Client: What chemical problem does this site on the hemerythrin-like domain-containing protein from Dysgonomonadaceae pose?

Consultant: It mixes greasy side chains, on helices and a loop, with charged ones, mostly lysines. A binder has to cover the former without burying the latter unpartnered. All structures and outcomes here are a model's expectations and may not reflect real binding.

Client: The target sequence is: MNQNRYKLDDVDYLPFMFGIEKIDSDHRHLIGIFNRMSEKADQEESTDFIKIIDELEKYSNFHFANEETLMKKANFDEIEEHVIQHQIFRQKINDFKTSIQFGSSTLEVEIVVFLRKWLLKHIIECDAKYVSSIKEYLNREEKNNLL

The starting design, a helical minibinder, is: SEYVEELLEEFVALLREYAEVEENDPDDFDEQMELLDRMFQLMMQMTRILRESGDEEEQERIAGEIVSEIVRNLPQ

Structure prediction before any mutation:
Amino acid sequence: MNQNRYKLDDVDYLPFMFGIEKIDSDHRHLIGIFNRMSEKADQEESTDFIKIIDELEKYSNFHFANEETLMKKANFDEIEEHVIQHQIFRQKINDFKTSIQFGSSTLEVEIVVFLRKWLLKHIIECDAKYVSSIKEYLNREEKNNLL
Amino acid sequence: SEYVEELLEEFVALLREYAEVEENDPDDFDEQMELLDRMFQLMMQMTRILRESGDEEEQERIAGEIVSEIVRNLPQ
């Protein structure tokens, strides 16, 4: 039981997934937080699990703000749908924190399973859609800075 | 590279299967999760190979193809 079943070991490889350095770095950091959260759920230590959920909430809000800023600047045409997905995540995190605080003793594994699916699904389905628009914007900004 | 192209083909096959499951059985959480995990592992494997090769143009090309296939195959 030394190995976490949902571990994403090689976080250094994620920076090449989309080729947007800030976003790929954020995703790498989120996966690191998720891996630590998954380890704490396996260890039966609820106090540390609550702290890691708070850390995930804070970093995901930071990441969502970065994405939304870039999507706005890039004029990405599906930004409203993407923001709705961010709101669903925020609400779900709040629900999880409330359930743990109320003394629900069995939710940590359910939370880890839900968050793993949400994270992978969001990166693959939602974030991939903005890549072309954001890369185009960033390339224009790079050219302007060099001139 | 030849091996990375095989991995990309496998990724696209999983992506199409995932799109079918999501459309036909959106409540099958376990099947969706298994397919997402396998897709993510393939993406990490391709990225690892390409980083070790040091071929920046190939890295960028494959990343672009992954994104294009995702957009082409996944609904809205």
């Amino acid at each position: 039981m030394n190995q976490n079943r949902y571990k994403l070991d090689d976080v250094d490889y994620l920076p090449f997934m989309f080729g947007i350095e800030k976003i790929d770095s954020d995703h790498r950091h989120l996966i690191g937080i998720f891996n630590r959260m998954s380890e704490k759920a396996d260890q039966e230590e609820s106090t540390d699990f609550i702290k890691i959920i708070d850390e995930l909430e804070k970093y995901s809000n930071f990441h969502f703000a970065n994405e939304e800023t870039l999507m706005k600047k890039a004029n990405f045409d599906e930004i409203e749908e993407h923001v709705i997905q961010h709101q669903i995540f925020r609400q779900k995190i709040n629900d999880f924190k409330t359930s743990i605080q109320f003394g629900s003793s069995t939710l940590e594994v359910e939370i880890v399973v839900f968050l793993r699916k949400w994270l992978l699904k969001h990166i693959i389905e939602c974030d991939a859609k903005y890549v072309s628009s954001i890369k185009e914007y960033l390339n224009r900004e790079e050219k302007n800075n060099l001139l | 590279s030849e091996y990375v192209e095989e991995l990309l083909e496998e990724f696209v096959a999983l992506l199409r299967e995932y799109a079918e499951v999501e459309e036909n059985d959106p409540d099958d959480f376990d099947e969706q999760m298994e397919l997402l995990d396998r897709m993510f592992q393939l993406m990490m494997q391709m990225t690892r190979i390409l980083r070790e090769s040091g071929d920046e143009e190939e890295q960028e090309r494959i990343a672009g193809e992954i994104v294009s296939e995702i957009v082409r195959n996944l609904p809205q």

Binder Gly64, in helix 3, has no steady target contact. Does G64D improve binding?

Consultant: Yes, the prediction is better. Asp64 forms a salt bridge with target Lys135, probably helping by pairing a charge that glycine cannot. This becomes the working design.

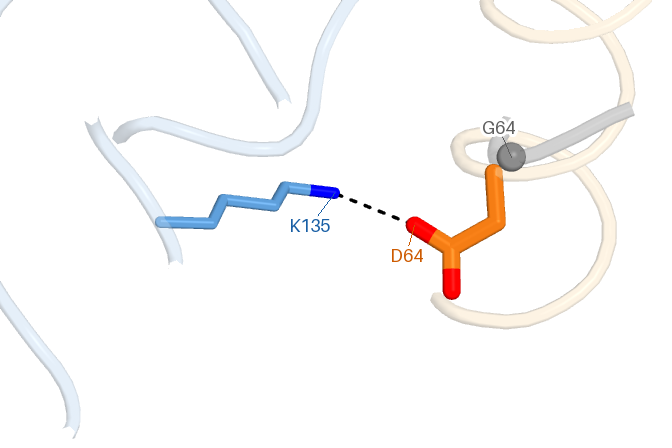
G64D beside target Lys135, with the old side chain in gray, the new in orange and target residues in blue. Each close-up shows one of several predicted models, with close polar atoms joined by dashes; the text goes by what most predictions agree on, which may be fewer bonds.

Client: Binder Met43, in helix 2, rests on target Ile124, while binder Ala63, in helix 3, grazes the target's loop from Phe16 to Gly19. Is the design improved by M43L with A63L?

Consultant: It appears not; predicted binding worsens. Leu63 meets target Met17, but Leu43 hardly reaches Ile124, and binder Phe40 loses Met17. Branched leucine may fit less well than flexible methionine, though either edit could be responsible.

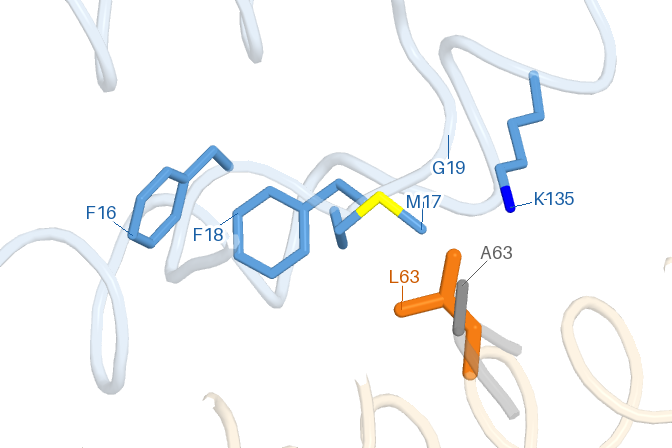
A63L with the target loop from Phe16 to Gly19 and Lys135.

Client: Binder Met33, in helix 2, lies against target Arg116 and Lys117, and binder Ile66, in helix 3, brushes target Met17. Is M33A with I66V likely to be harmful?

Consultant: No, likely neutral. Ala33 keeps only Lys117 and Val66 has no steady contact, so the trimmed atoms seem to contribute little. Without a gain, the working design stays.

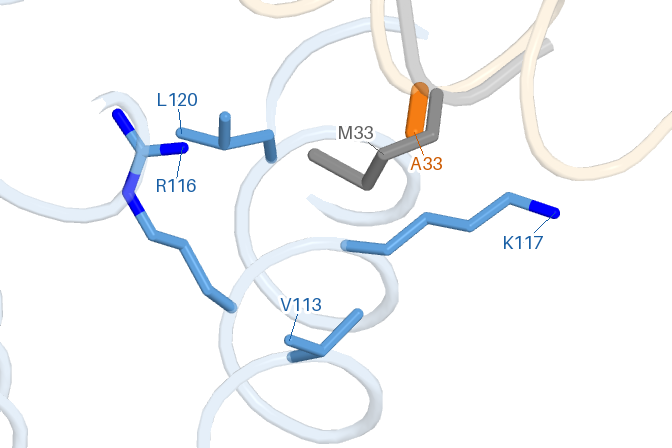
M33A with target Val113, Arg116, Lys117 and Leu120.

Client: Binder Tyr18, in helix 1, hydrogen-bonds to target Glu125. Does Y18A strengthen the binder's hold?

Consultant: No, predicted binding gets far weaker. Ala18 makes no steady contact, the binder shifts, and its Phe40 leaves target Met17 and Ile123. The tyrosine probably helps position the whole interface.

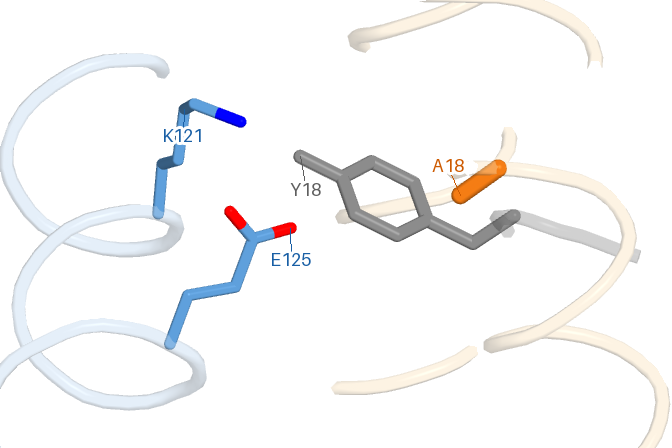
Y18A with target Lys121 and Glu125.

Client: Does M33E, replacing the binder methionine against target Arg116 and Lys117, leave affinity intact?

Consultant: No, predicted affinity drops. Glu33 pairs with Arg116, but binder Phe29 loses target Val113 and Lys117, and binder Gln32 loses its hydrogen bond to Lys117. In this setting, those losses may outweigh the salt bridge.

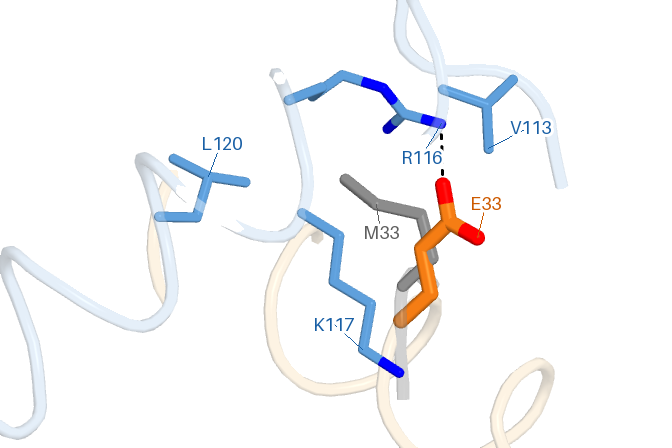
M33E with target Val113, Arg116, Lys117 and Leu120.

Client: Binder Arg51, in helix 2, touches target Asp12 and Leu14, and binder Ile70, in helix 3, sits on target Ile124 and Ala128. Does R51E with I70M improve binding?

Consultant: No, it's predicted to be roughly neutral, so neither is kept. Glu51 only skims Leu14, while Met70 retains both partners and adds target Phe16. Another large hydrophobic side chain seems acceptable at 70, unless the edits offset each other.

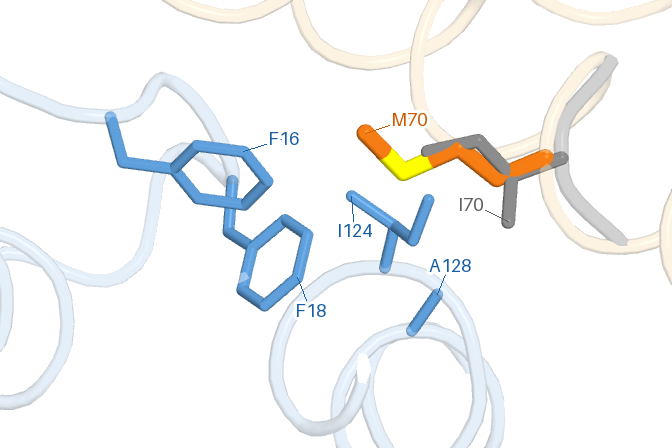
I70M with target Phe16, Phe18, Ile124 and Ala128.

Client: Binder Gln59, in helix 3, has no steady contact in the working design, and Ile70 covers target Ile124 and Ala128. Is the binder improved by Q59R with I70V?

Consultant: It appears not; modelled binding worsens. Arg59 just brushes the target loop, Val70 loses Ile124, and binder Phe40 loses target Met17, Ile123 and Ile124. Thinner hydrophobic cover is a plausible cause, though the edits aren't separated.

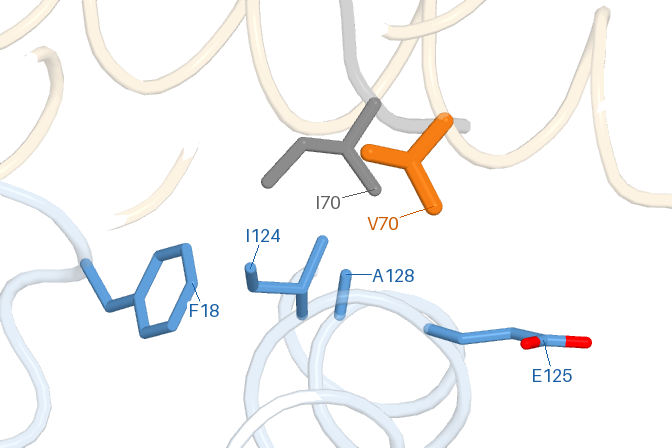
I70V with target Phe18, Ile124, Glu125 and Ala128.

Client: Binder Thr47, in helix 2, nestles against target Pro15 and Phe16. Is T47R likely to be harmful?

Consultant: Yes, likely harmful. Arg47 touches Pro15 and Met17 but leaves Phe16, and the binder moves. A long, charged side chain may not settle against this greasy loop.

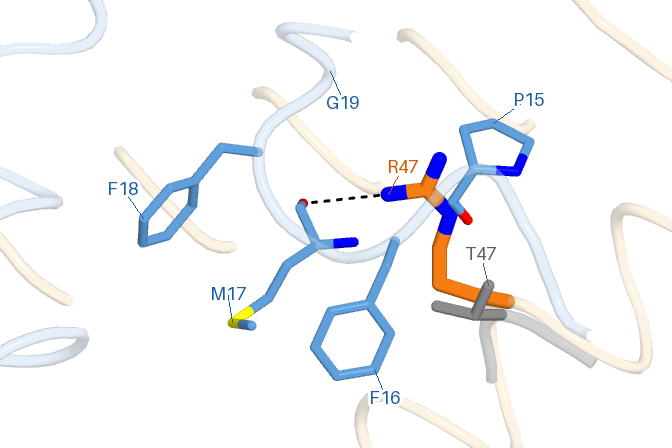
T47R with the target loop from Pro15 to Gly19.

Client: Does M33Q, at the binder methionine touching target Arg116 and Lys117, strengthen the hold?

Consultant: No, computed binding gets weaker. Gln33 keeps only Lys117, and binder Phe29 loses target Val113. The alanine mutant loses the same contacts without penalty, so they don't explain this result.

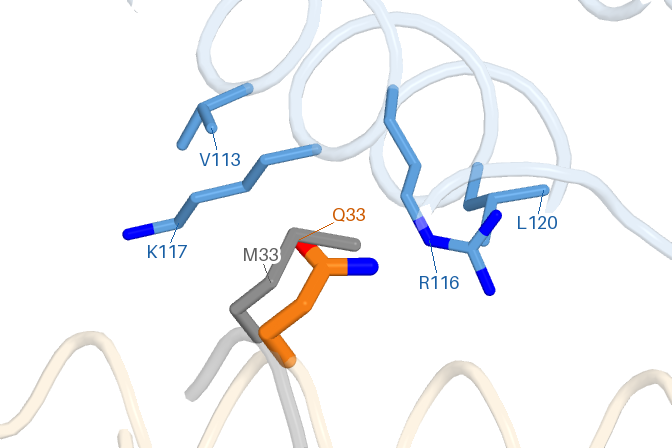
M33Q with target Val113, Arg116, Lys117 and Leu120.

Client: Binder Arg51 leans on target Asp12 and Leu14. Does R51N leave affinity intact?

Consultant: Yes, predicted affinity is intact. Asn51 merely grazes target Phe16, and binder Gln41 and Met44 pick up target Leu8. Arginine seems dispensable here, but with no gain it stays.

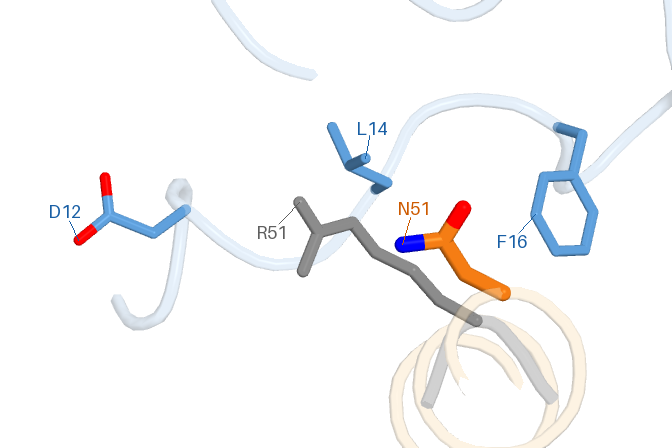
R51N with target Asp12, Leu14 and Phe16.

Client: Binder Tyr18 hydrogen-bonds to target Glu125, and binder Leu74, in the loop after helix 3, touches target Ile124 and Glu125. Does Y18W with L74E improve binding?

Consultant: No, it makes predicted binding much worse. Trp18 lies on Ile124 and Glu125 without the hydrogen bond, and Glu74 abandons both to pair with target Lys129. As with alanine, losing tyrosine's hydroxyl may matter, but Glu74 could share the blame.

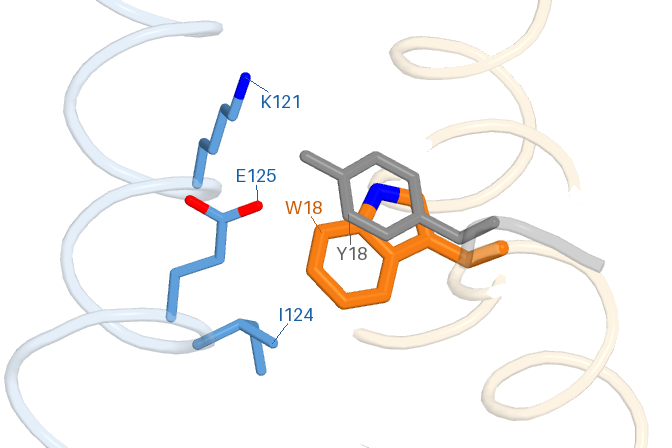
Y18W with target Lys121, Ile124 and Glu125.

Client: Binder Glu22, in helix 1, pairs with target Lys121 but sits near the like charge of Glu125. Binder Ile70 rests on target Ile124 and Ala128. Is the design improved by E22N with I70Q?

Consultant: It appears not; expected binding worsens. Asn22 hydrogen-bonds to Glu125, and Gln70 keeps Ala128 and bonds to the backbone of Ile124. Those bonds may not repay a lost salt bridge and a polar group on a hydrophobic patch.

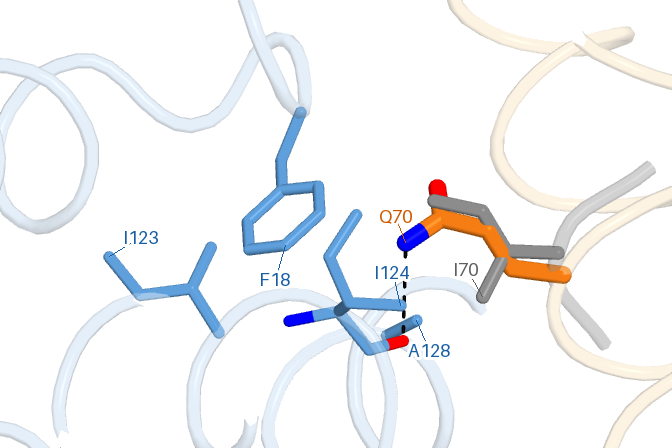
I70Q with target Phe18, Ile123, Ile124 and Ala128.

Client: Binder Val67, in helix 3, contacts target Phe18 and Val131. Is V67P likely to be harmful?

Consultant: No, likely beneficial. Pro67 keeps both and adds target Ala128, while binder Val71 reaches target Lys129. Proline usually strains a helix, but here its compact ring or a local bend may seat the helix better. This is now the working design.

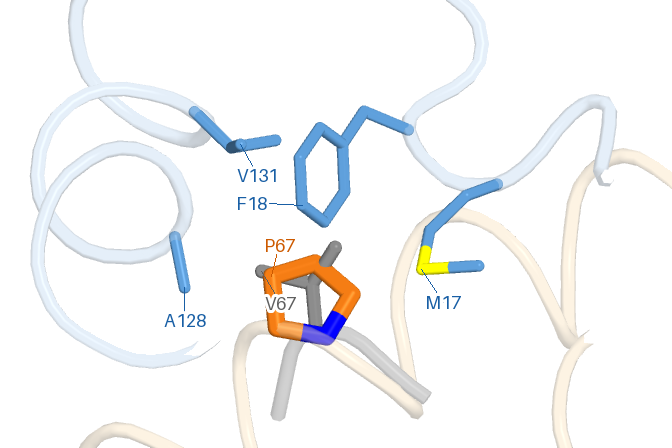
V67P with target Met17, Phe18, Ala128 and Val131.

Client: Binder Ile66 brushes target Met17, and binder Pro67 meets target Phe18, Ala128 and Val131. Does I66R with P67F strengthen the hold?

Consultant: No, predicted binding gets weaker. Arg66 makes only glancing contact and Phe67 keeps proline's partners, but binder Tyr18 loses its hydrogen bond to target Glu125. The added bulk, from either edit, may nudge the binder out of place.

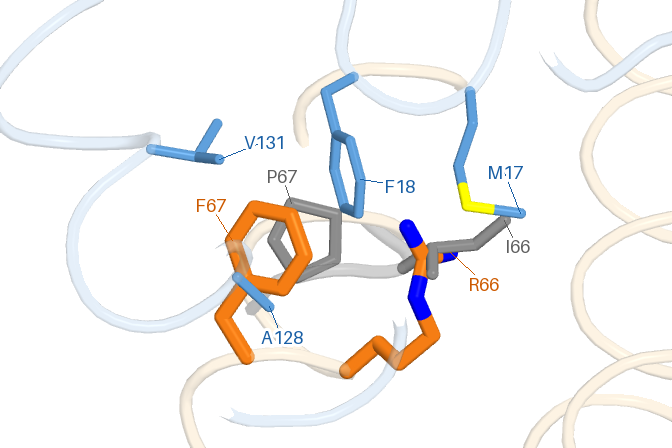
P67F and I66R with target Met17, Phe18, Ala128 and Val131.

Client: Binder Ala63 lightly touches the target loop and Lys135. Does A63L alone leave affinity intact?

Consultant: Yes, modelled affinity is intact. Leu63 rests on target Phe16 and Phe18, while binder Met43 loses target Met17, perhaps an even trade, and Ala63 stays. That casts suspicion on M43L in the earlier pair, although the working design has since changed.

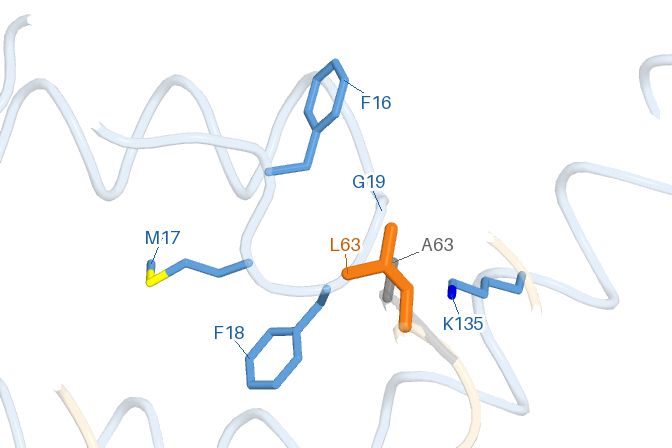
A63L with the target loop from Phe16 to Gly19 and Lys135.

Client: Binder Met33 still lies against target Arg116 and Lys117. With Pro67 in place, does M33E improve binding?

Consultant: No, it's roughly neutral in the prediction, so Met33 stays. Glu33 again pairs with Arg116, this time without its neighbors losing contacts. Its effect seems to depend on the surrounding design, and the bridge brings no net gain in either setting.

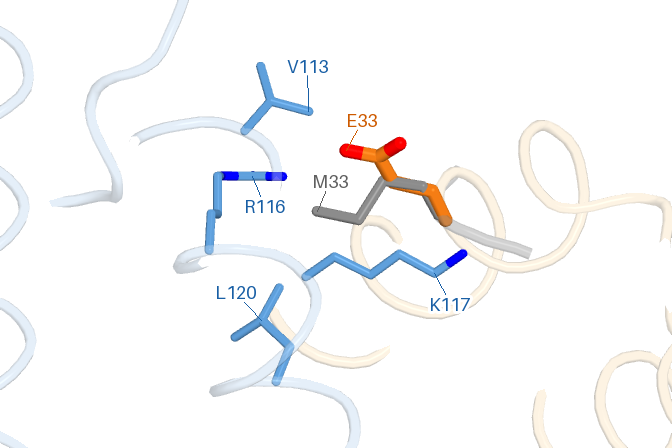
M33E with target Val113, Arg116, Lys117 and Leu120.

Client: Binder Glu22 sits between the charges of target Lys121 and Glu125, and binder Phe29, in helix 2, leans on target Lys117. Is the design improved by E22K with F29D?

Consultant: It appears so in the prediction. Lys22 forms a salt bridge with Glu125, Asp29 pairs with both Lys117 and Lys121, and binder Gln32 moves its hydrogen bond from Lys117 to Lys121. Repulsion probably turns into attraction while Lys121 keeps an acidic partner. Neither edit can be credited alone, and both enter the working design.

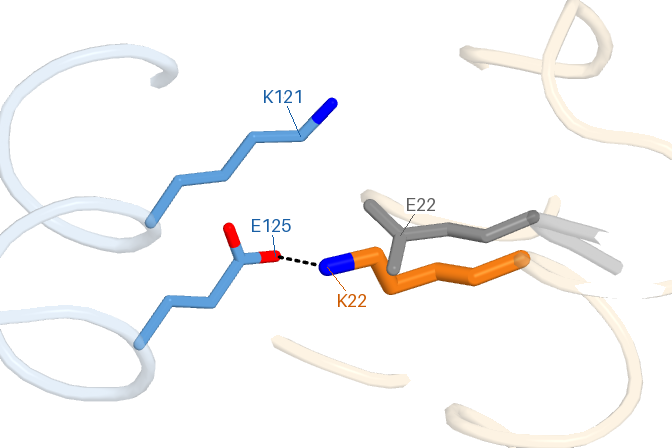
E22K with target Lys121 and Glu125.

Client: Binder Glu56, in helix 3, has no steady contact, and Ile70 still covers target Ile124 and Ala128. Is E56R with I70T likely to be harmful?

Consultant: Yes, likely harmful. Arg56 finds no steady partner, Thr70 keeps both contacts, and binder Gln32 loses its bond to target Lys121. Smaller, polar threonine probably suits the patch poorly, though added positive charge near a lysine-rich site could also hurt.

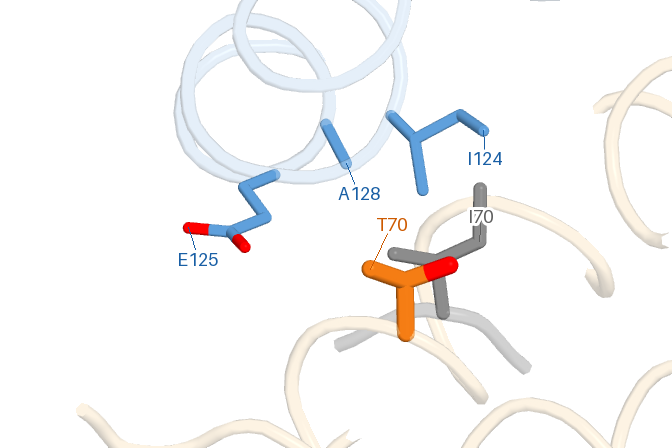
I70T with target Ile124, Glu125 and Ala128.

Client: Binder Phe40, in helix 2, sits among target Met17, Leu120, Ile123 and Ile124, and binder Thr47 touches target Phe16. Does F40Q with T47N strengthen the hold?

Consultant: No, predicted binding gets weaker. Gln40 keeps only Leu120 of those partners and turns to target Pro15 and Phe16, while Asn47 makes just faint contacts. Removing the ring from this hydrophobic cluster is a likely cause, though not an isolated one.

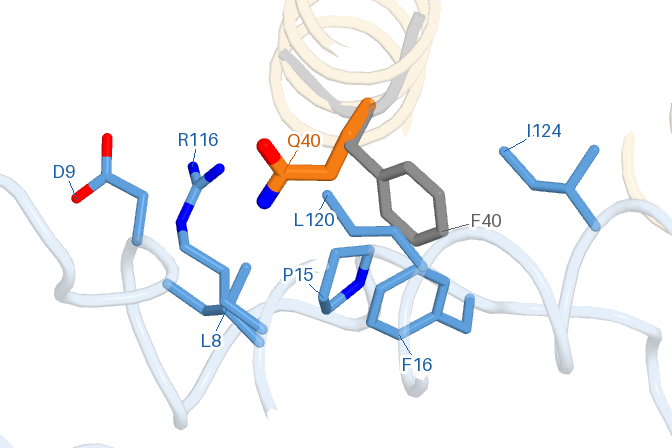
F40Q with target Leu8, Asp9, Pro15, Phe16, Arg116, Leu120 and Ile124.

Client: Which design is best overall?

Consultant: The one carrying G64D, V67P, E22K and F29D. It is predicted to bind far better than the start, with a confidently modelled interface. Its sequence is: SEYVEELLEEFVALLREYAEVKENDPDDDDEQMELLDRMFQLMMQMTRILRESGDEEEQERIADEIPSEIVRNLPQ

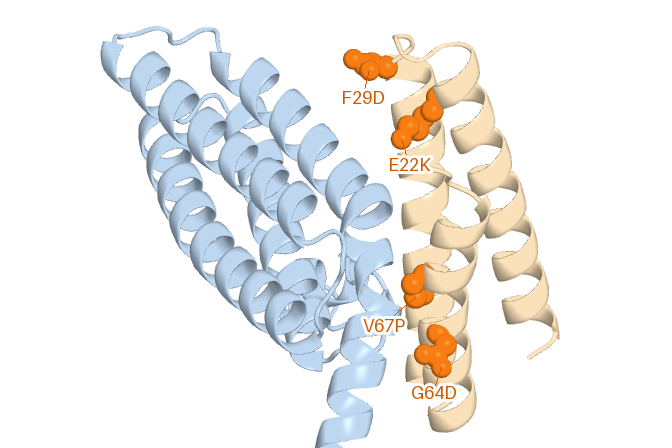
The final complex, with the target pale blue, the binder pale orange and side chains that differ from the start as orange spheres.

Client: So what does this target want from a binder?

Consultant: The predictions favor a hydrophobic center: binder Phe40 and Met43 around target Met17 and Ile124, a large nonpolar residue at 70 over target Ile124 and Ala128, and compact Pro67 against target Phe18, Ala128 and Val131. Several of these preferences rest on paired edits.

Around that center, they favor Tyr18 hydrogen-bonding to target Glu125, along with matched charges: binder Asp64 for target Lys135, and binder Lys22 together with Asp29 for target Glu125, Lys117 and Lys121. Binder positions 51 and 63 look more tolerant.

They disfavor replacing binder Tyr18, arginine at 47, glutamine at 33, and probably smaller or polar side chains at 40 and 70. A new salt bridge isn't enough by itself, especially when it comes at the cost of existing contacts.